# Tuning a minibinder against a Nitrospirota ester cyclase

The starting design was a helical minibinder of 67 residues, set against an ester cyclase from Nitrospirota (the target sequence may be just one domain of the protein).

Target: MSRVDENLEVVRRADRAWNGRDWVSFEALHAQDVFVRFTVPGGATGRVALIEEAETFLDAFPDHQIDFPYLKLFGEGDLVCSVTRSRGTHTGPWKRSDGRVFRPTGKRMEVEMTTVARVLNGEIVERIFYYDTLGMMTQLGLVKIPGGEARAA

Starting binder: DSDEDEFLEFVYELFFSGDFMEKNFSPEEIEEYKKDPKLFLEYLKNSPGGFQPSYDEARRYFRQYKQ

Predicted complex (target, then binder):
Amino acid sequence: MSRVDENLEVVRRADRAWNGRDWVSFEALHAQDVFVRFTVPGGATGRVALIEEAETFLDAFPDHQIDFPYLKLFGEGDLVCSVTRSRGTHTGPWKRSDGRVFRPTGKRMEVEMTTVARVLNGEIVERIFYYDTLGMMTQLGLVKIPGGEARAA
Amino acid sequence: DSDEDEFLEFVYELFFSGDFMEKNFSPEEIEEYKKDPKLFLEYLKNSPGGFQPSYDEARRYFRQYKQ
């Protein structure tokens, strides 16, 4: 198995561990000092913060799942790019880092996520998540894009 | 400035037309923001982001919306 193939498998196993709530495997697949970043400010540094972030999200979306198979999965060097959809229903409180709590909407969301992960020595050392937060919030009924078509410049 | 007034209106419509305010704030806070939407803009500038549009994302959406 090539180094790239091994790195693809690390990312795949991490996402399957997420879906299975297998935190032992999930933690072991990430470096002790892992860095996770979202498109907007936020993320986690270190395994402890990563699990805390995961718990916060899964409290809000307890049924969350990442779709398999991936729409795209490929790598070069130590980088892995994955594209897949994820789904969840907002049935729990959503605690934010500023201490505020979103009360549950009861609504379903489905978003396409693109991630770029760096894998060294069989561990994810960095993963950056890209997704459409406006689309997600719109699906949850929390925001509405102002009406009408865009006006010509 | 008229672009800033338009942006403030866009932000107001984006966040106040759905359930965001009711799910995130008390009735007293909502009334305060309705009376002075610039206070909500300051909240958004200082928001940690994550699972909501940040100030920078709202600016980017506004530019796309105007086009």

The binder lay across two stretches of the target. Its first and last helices met the segment from Tyr131 to Pro146, while its second helix reached from there to the strand and loop between Arg96 and Thr105. The contacts mixed hydrophobic packing with hydrogen bonds and a salt bridge.

All structures and outcomes here are a model's predictions, plausible but untested by experiment. Each step began from the best design so far and was compared with it.

## F25Y/E57T

In the F25Y/E57T variant, the binder's predicted hold on the target was far weaker. Its Phe25 had rested against the target's Arg100, and its Glu57 had grazed Thr39, Val40 and Thr133. The variant could not be placed reliably, so it is unclear whether the added hydroxyl or the shorter, uncharged threonine was responsible. Both were dropped.

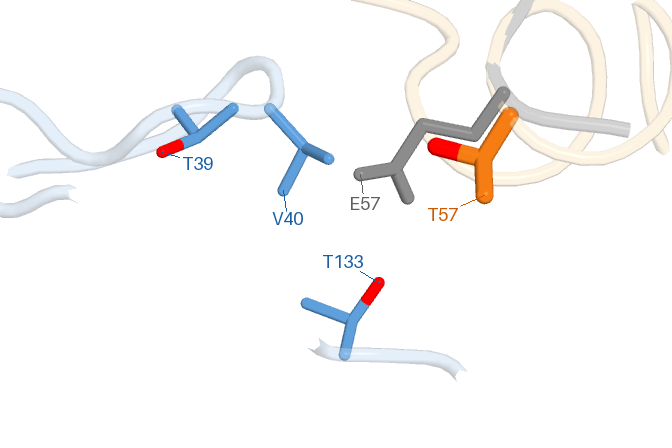
E57T laid onto the earlier pose near the target's Thr39, Val40 and Thr133, with the old side chain gray, the new one orange and target residues blue. Here and below, any dashes link polar atoms that lie close in one sampled model; the description keeps to bonds found in a majority of the models.

## S54L

Once S54L was made, the modelled interaction was greatly strengthened. Ser54, in the binder's last helix, had only brushed the target's Val40, whereas leucine packed against Thr133, Leu134 and Met137. The binder's Leu14 and Phe15 also reached Leu134, although Glu13 and Phe51 gave up some packing.

A small polar residue had probably left this largely hydrophobic patch uncovered, and leucine had the size and chemistry to fill it. S54L was carried forward.

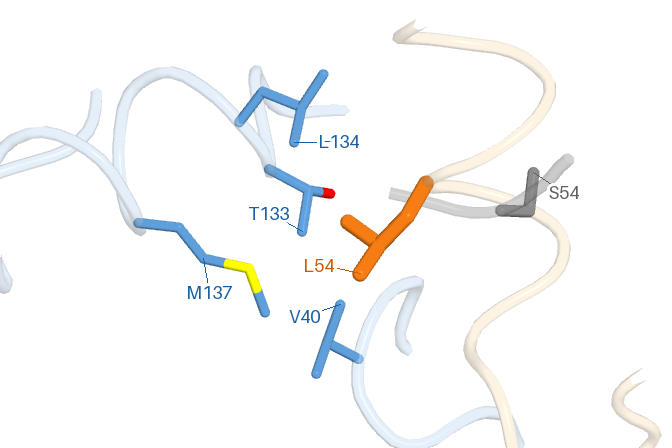
S54L with the target's Val40, Thr133, Leu134 and Met137.

## F15Y

For the F15Y variant, the interface was predicted to bind worse. Phe15, in the binder's first helix, had touched the target's Leu134 and Val143, but tyrosine kept only Val143. The binder's Glu57 also lost its hydrogen bonds to Thr133 and the Leu134 backbone. A hydroxyl may fit poorly among these nonpolar side chains, nudging neighboring contacts out of place. Phe15 stayed.

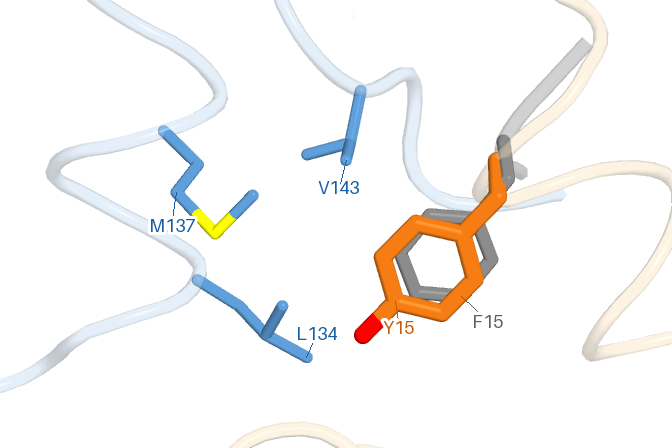
F15Y with the target's Leu134, Met137 and Val143.

## E22N/Y43E

With E22N/Y43E, the complex was expected to form less readily. The binder's residue 22 kept its backbone hydrogen bond to the target's Arg103. Tyr43, in the fourth helix, had hydrogen-bonded to the target's Asp98, while glutamate found no lasting partner.

Replacing a hydrogen-bond donor with a negative charge near an aspartate is a plausible cause, though the asparagine may have contributed. Neither was kept.

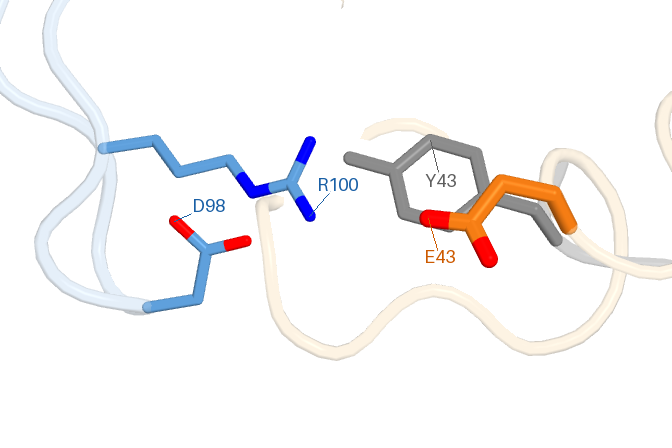
Y43E with the target's Asp98 and Arg100.

## G50Q/L54V

The G50Q/L54V variant had a weaker computed hold on the target. Where the binder's loop had offered only glycine, Gln50 packed against the target's Arg96 and hydrogen-bonded to Ser97. Val54, however, hardly reached Thr133, Leu134 and Met137, and the binder's Phe15 slipped off Leu134.

Valine is one carbon smaller than leucine and less comfortable in a helix, so the lost packing may have outweighed the new polar contact. The pair was set aside.

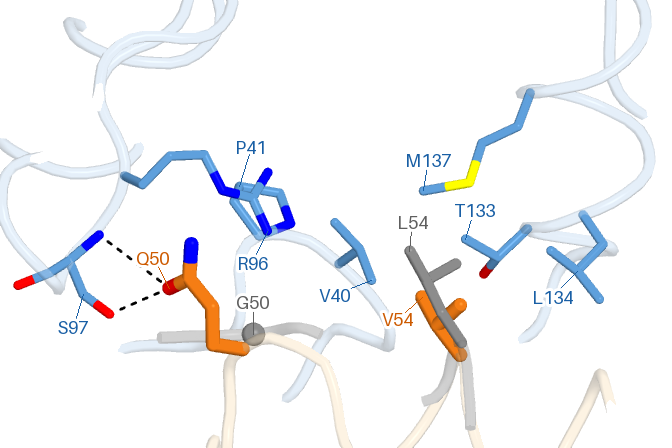
G50Q and L54V with target residues including Arg96, Ser97, Thr133, Leu134 and Met137.

## E22R/F51L

Once E22R/F51L was introduced, the predicted interaction was undermined. The binder's Arg22 retained the backbone hydrogen bond to the target's Arg103 but brought a second positive charge close to it. Leu51 still packed against the target's Arg96, as Phe51 had. Charge repulsion could explain the result, as could losing a flat aromatic face beside an arginine. Both mutations were discarded.

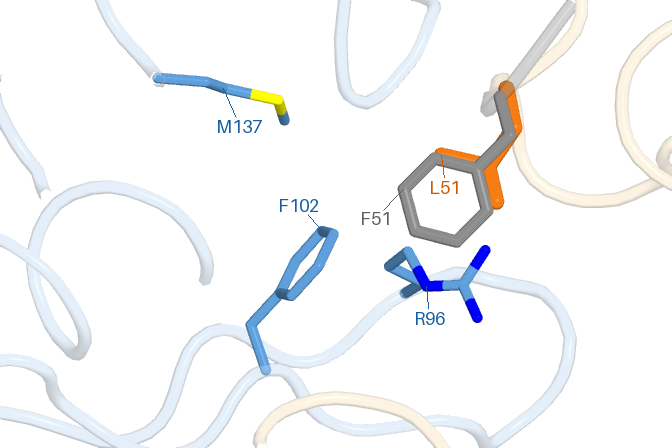
F51L with the target's Arg96, Phe102 and Met137.

## P53T

With P53T, the interface was predicted to bind about as well as before. Pro53, early in the binder's last helix, had skimmed the target's Thr39, and threonine packed against it more fully. That small extra contact apparently counted for little, and proline was retained.

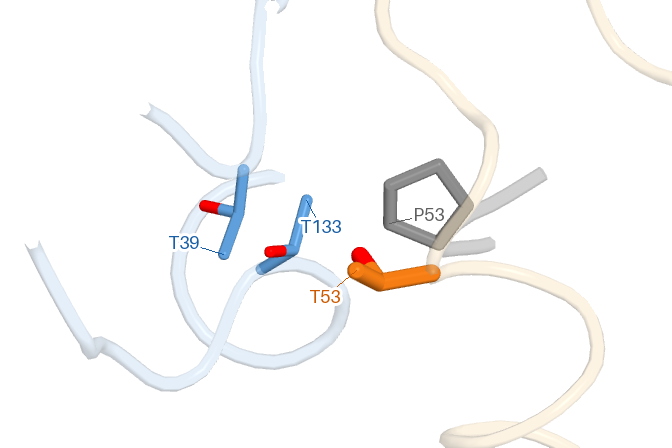
P53T with the target's Thr39 and Thr133.

## E22W

Upon E22W, the modelled complex formed far less readily. The binder's backbone hydrogen bond to the target's Arg103 survived, the indole gained no packing, and the binder's Phe51 came away from Arg96.

These contacts do not fully explain so large a decline. All three replacements of Glu22 removed a negative charge near Arg103, which may matter, but only this one was tested alone. Glu22 remained.

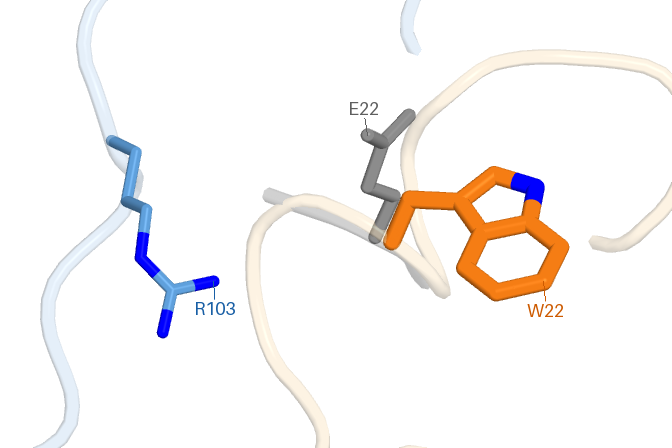
E22W beside the target's Arg103.

## P53A/L54H

In the P53A/L54H variant, the predicted hold was much weaker, and no dependable binding pose emerged. The binder's Pro53 had made only a glancing contact with the target's Thr39, while Leu54 had covered Thr133, Leu134 and Met137. Since position 53 had tolerated threonine, a polar histidine on the hydrophobic patch is the likelier culprit, although it was not isolated. Neither mutation was adopted.

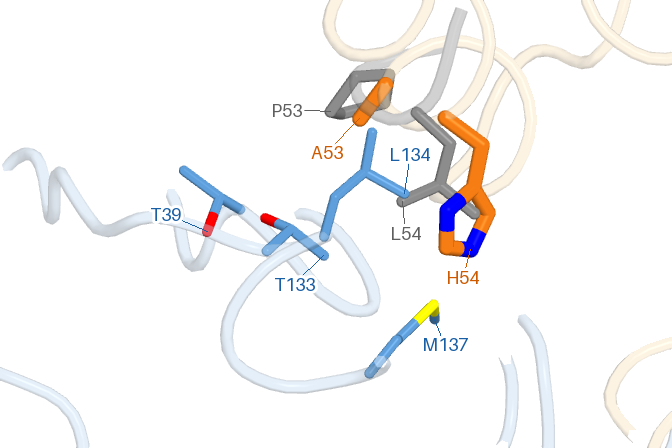
P53A and L54H laid onto the earlier pose, with the target's Thr39, Thr133, Leu134 and Met137.

## G18K/F20L

After G18K/F20L, the computed interaction was severely undermined. Phe20, in the binder's second helix, had nestled among the target's Phe102, Met137, Leu142 and Val143, sharing a backbone hydrogen bond with Leu142. Gly18 sat in the preceding turn, just touching Gly141 and Leu142.

The variant's placement was too uncertain to read contacts from. Leucine may have underfilled the site, or lysine may have strained a turn suited to glycine. Both original residues stayed.

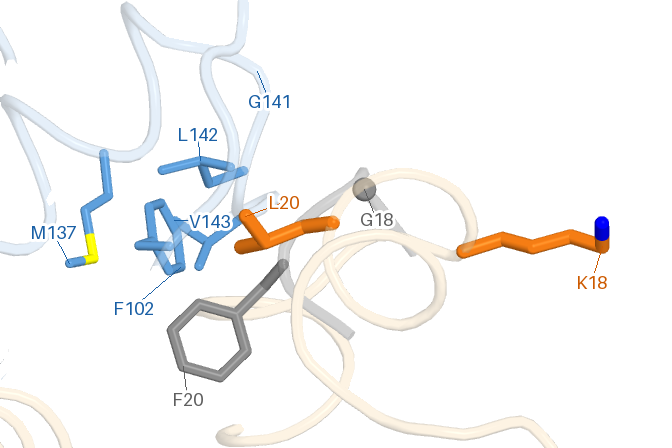
G18K and F20L laid onto the earlier pose, with the target's Phe102, Met137, Gly141, Leu142 and Val143.

## E29Q

For E29Q, the interface was predicted to bind far worse. Glu29, in the binder's third helix, had formed a salt bridge with the target's Arg100, which glutamine scarcely touched. The binder's Lys23 also lost its backbone hydrogen bond with Arg103, and its Leu14 left Leu134.

Glutamine has nearly the same shape as glutamate, so this points to the charge itself as an anchor. Glu29 was kept.

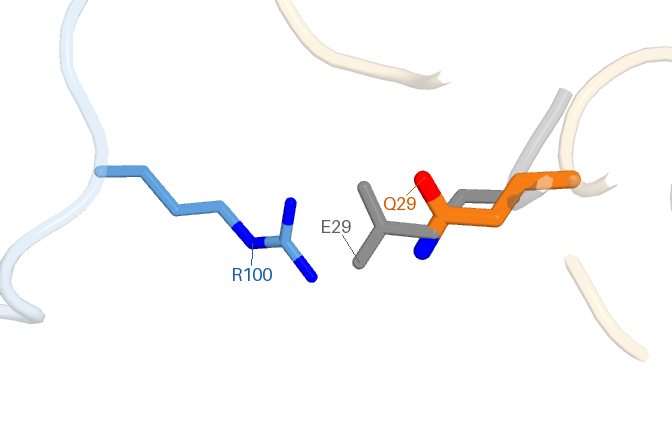
E29Q beside the target's Arg100.

## K23W/G50Y

With K23W/G50Y, the complex was expected to form about as readily as before. The binder's Lys23 had lain along the target's Phe102, Arg103, Thr105 and Leu142. Tryptophan kept Phe102 and Leu142, added His90, Trp94 and Arg96, and made backbone hydrogen bonds to Arg96 and Arg100. The binder's Tyr50 packed against the target's Val40 and Pro41.

In exchange, the hydrogen bonds to Arg103 and Pro104 disappeared. Gains and losses seemingly cancelled, and the pair was not carried forward.

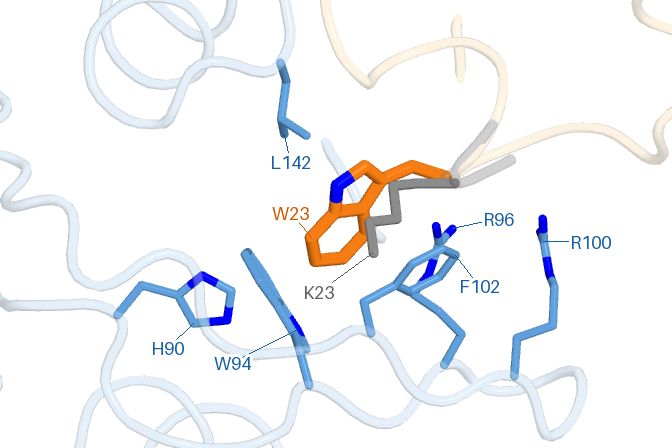
K23W, with the old binder laid onto the new pose, among the target's His90, Trp94, Arg96, Arg100, Phe102 and Leu142.

## Y43F/K66E

In the Y43F/K66E variant, the modelled hold on the target was weaker. Without its hydroxyl, the binder's residue 43 could no longer hydrogen-bond to the target's Asp98. Lys66 had only grazed the target's Arg151, and glutamate made no stable contact. The binder's Leu14 and Leu54 both lost their packing on Leu134.

Both replacements of Tyr43 broke the same hydrogen bond and fared worse, which suggests it is useful, though each came with a second mutation. This pair was dropped too.

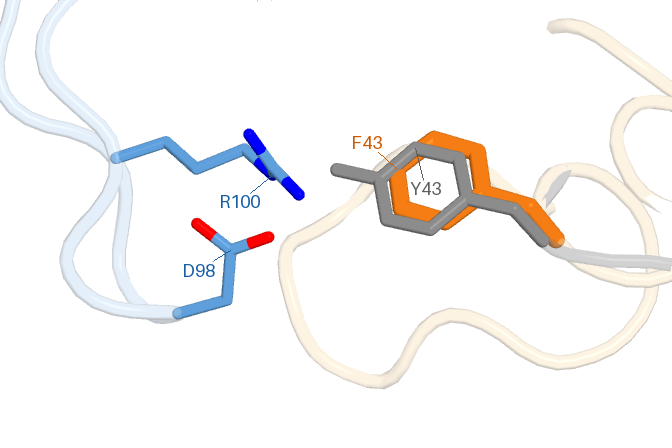
Y43F with the target's Asp98 and Arg100.

## N24I/Q64Y

Once N24I/Q64Y was made, the predicted interaction was strengthened. Asn24, in the binder's second helix, had packed against the target's Phe102, and isoleucine extended that contact to Arg100. Residue 64 had no regular target partner before or after. Elsewhere, the binder's Glu13 regained Pro146 while its Phe15 lost Leu134.

Isoleucine suits an aromatic ring and the nonpolar stem of an arginine, making it the more plausible source of the gain, though it was not tested alone. Both mutations were carried forward.

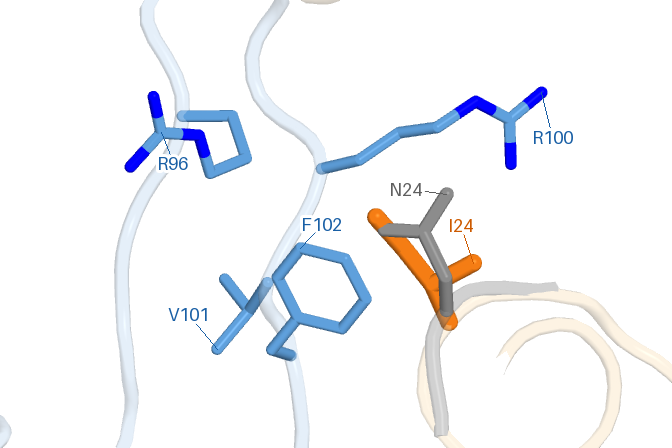
N24I with the target's Arg96, Arg100, Val101 and Phe102.

## A58S/Y61H

For A58S/Y61H, the computed binding was little different. The binder's residue 58 just brushed the target's Leu134 either way. His61 kept the packing on Leu134 but lost tyrosine's contact with Ile145 and hydrogen bond to Asp132, and the binder's Glu57 lost its bonds to the target backbone. The contacts do not explain why these losses cost so little. The best design so far stood.

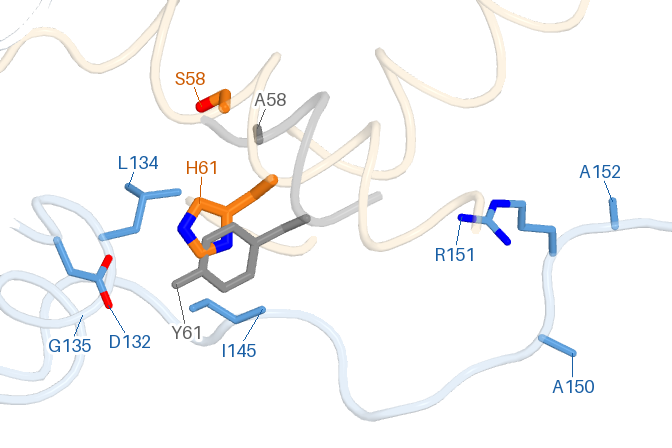
A58S and Y61H with target residues including Asp132, Leu134 and Ile145.

## S17Y/F20Y

Upon S17Y/F20Y, the complex was predicted to form much less readily, with no trustworthy pose. The binder's Ser17 had rested against the target's Lys144, and its Phe20 against Phe102 and Leu142. A large ring at 17 may have crowded the target, or a hydroxyl at 20 may have been buried without a partner. The two could not be separated, and neither was kept.

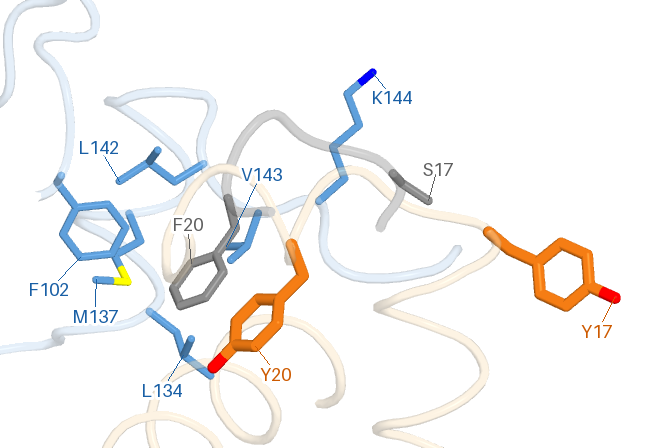
S17Y and F20Y laid onto the earlier pose, with target residues including Phe102, Leu142, Val143 and Lys144.

## Y64E/Y65A

In the Y64E/Y65A variant, the binder's predicted hold was stronger. Its residue 64 still had no lasting contact with the target, and Ala65 gave up the packing that Tyr65 had made on the target's Pro146.

The contacts therefore do not account for the gain. Glutamate and alanine both favor helices and might have steadied the binder's end, but that is conjecture. Both were kept.

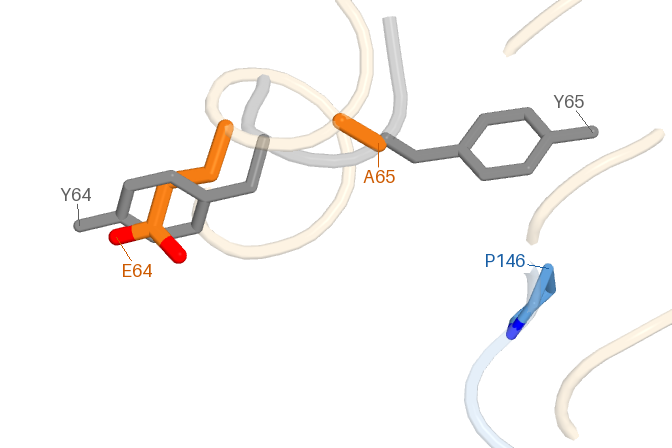
Y64E and Y65A near the target's Pro146.

## The resulting design

That last variant was the best overall, differing from the start by N24I/S54L/Q64E/Y65A. It was predicted to bind far better than the starting design, with a confidently modelled interface.

Final binder: DSDEDEFLEFVYELFFSGDFMEKIFSPEEIEEYKKDPKLFLEYLKNSPGGFQPLYDEARRYFREAKQ

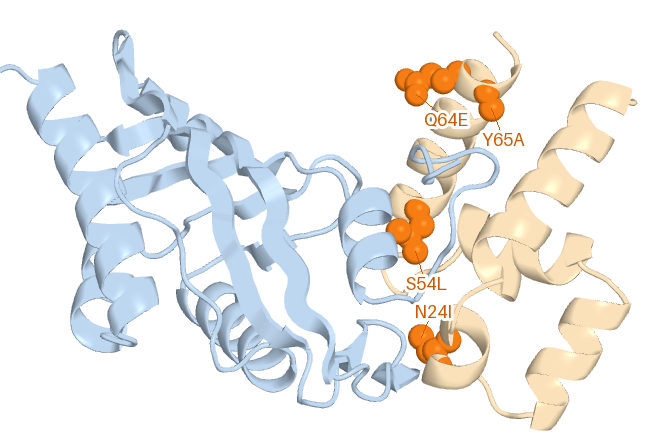
The final complex, with the target pale blue, the binder pale orange and side chains that differ from the start as orange spheres.

## What this target wants

The predictions favor hydrophobic coverage of the target's Leu134, Met137, Phe102, Leu142 and Val143. On the binder, the best-supported choices are leucine at 54 and phenylalanine at 15, with Leu14 packing alongside. Phenylalanine at 20 and isoleucine at 24 also look suitable, though that evidence comes from paired mutations.

Around this core, the predictions favor glutamate at binder position 29 to pair with the target's Arg100, glutamate at 22 near Arg103, and probably tyrosine at 43 to hydrogen-bond with Asp98. Backbone hydrogen bonds to the target's Arg103 and its Gly141 to Lys144 loop help frame the interface.

They argue against removing those two negative charges, placing a smaller or polar residue at 54, or adding hydroxyls to the binder's Phe15 and perhaps Phe20. Binder positions 23, 53, 58 and 61 tolerated the replacements tried in at least one variant, and 64 and 65 did well without aromatic side chains.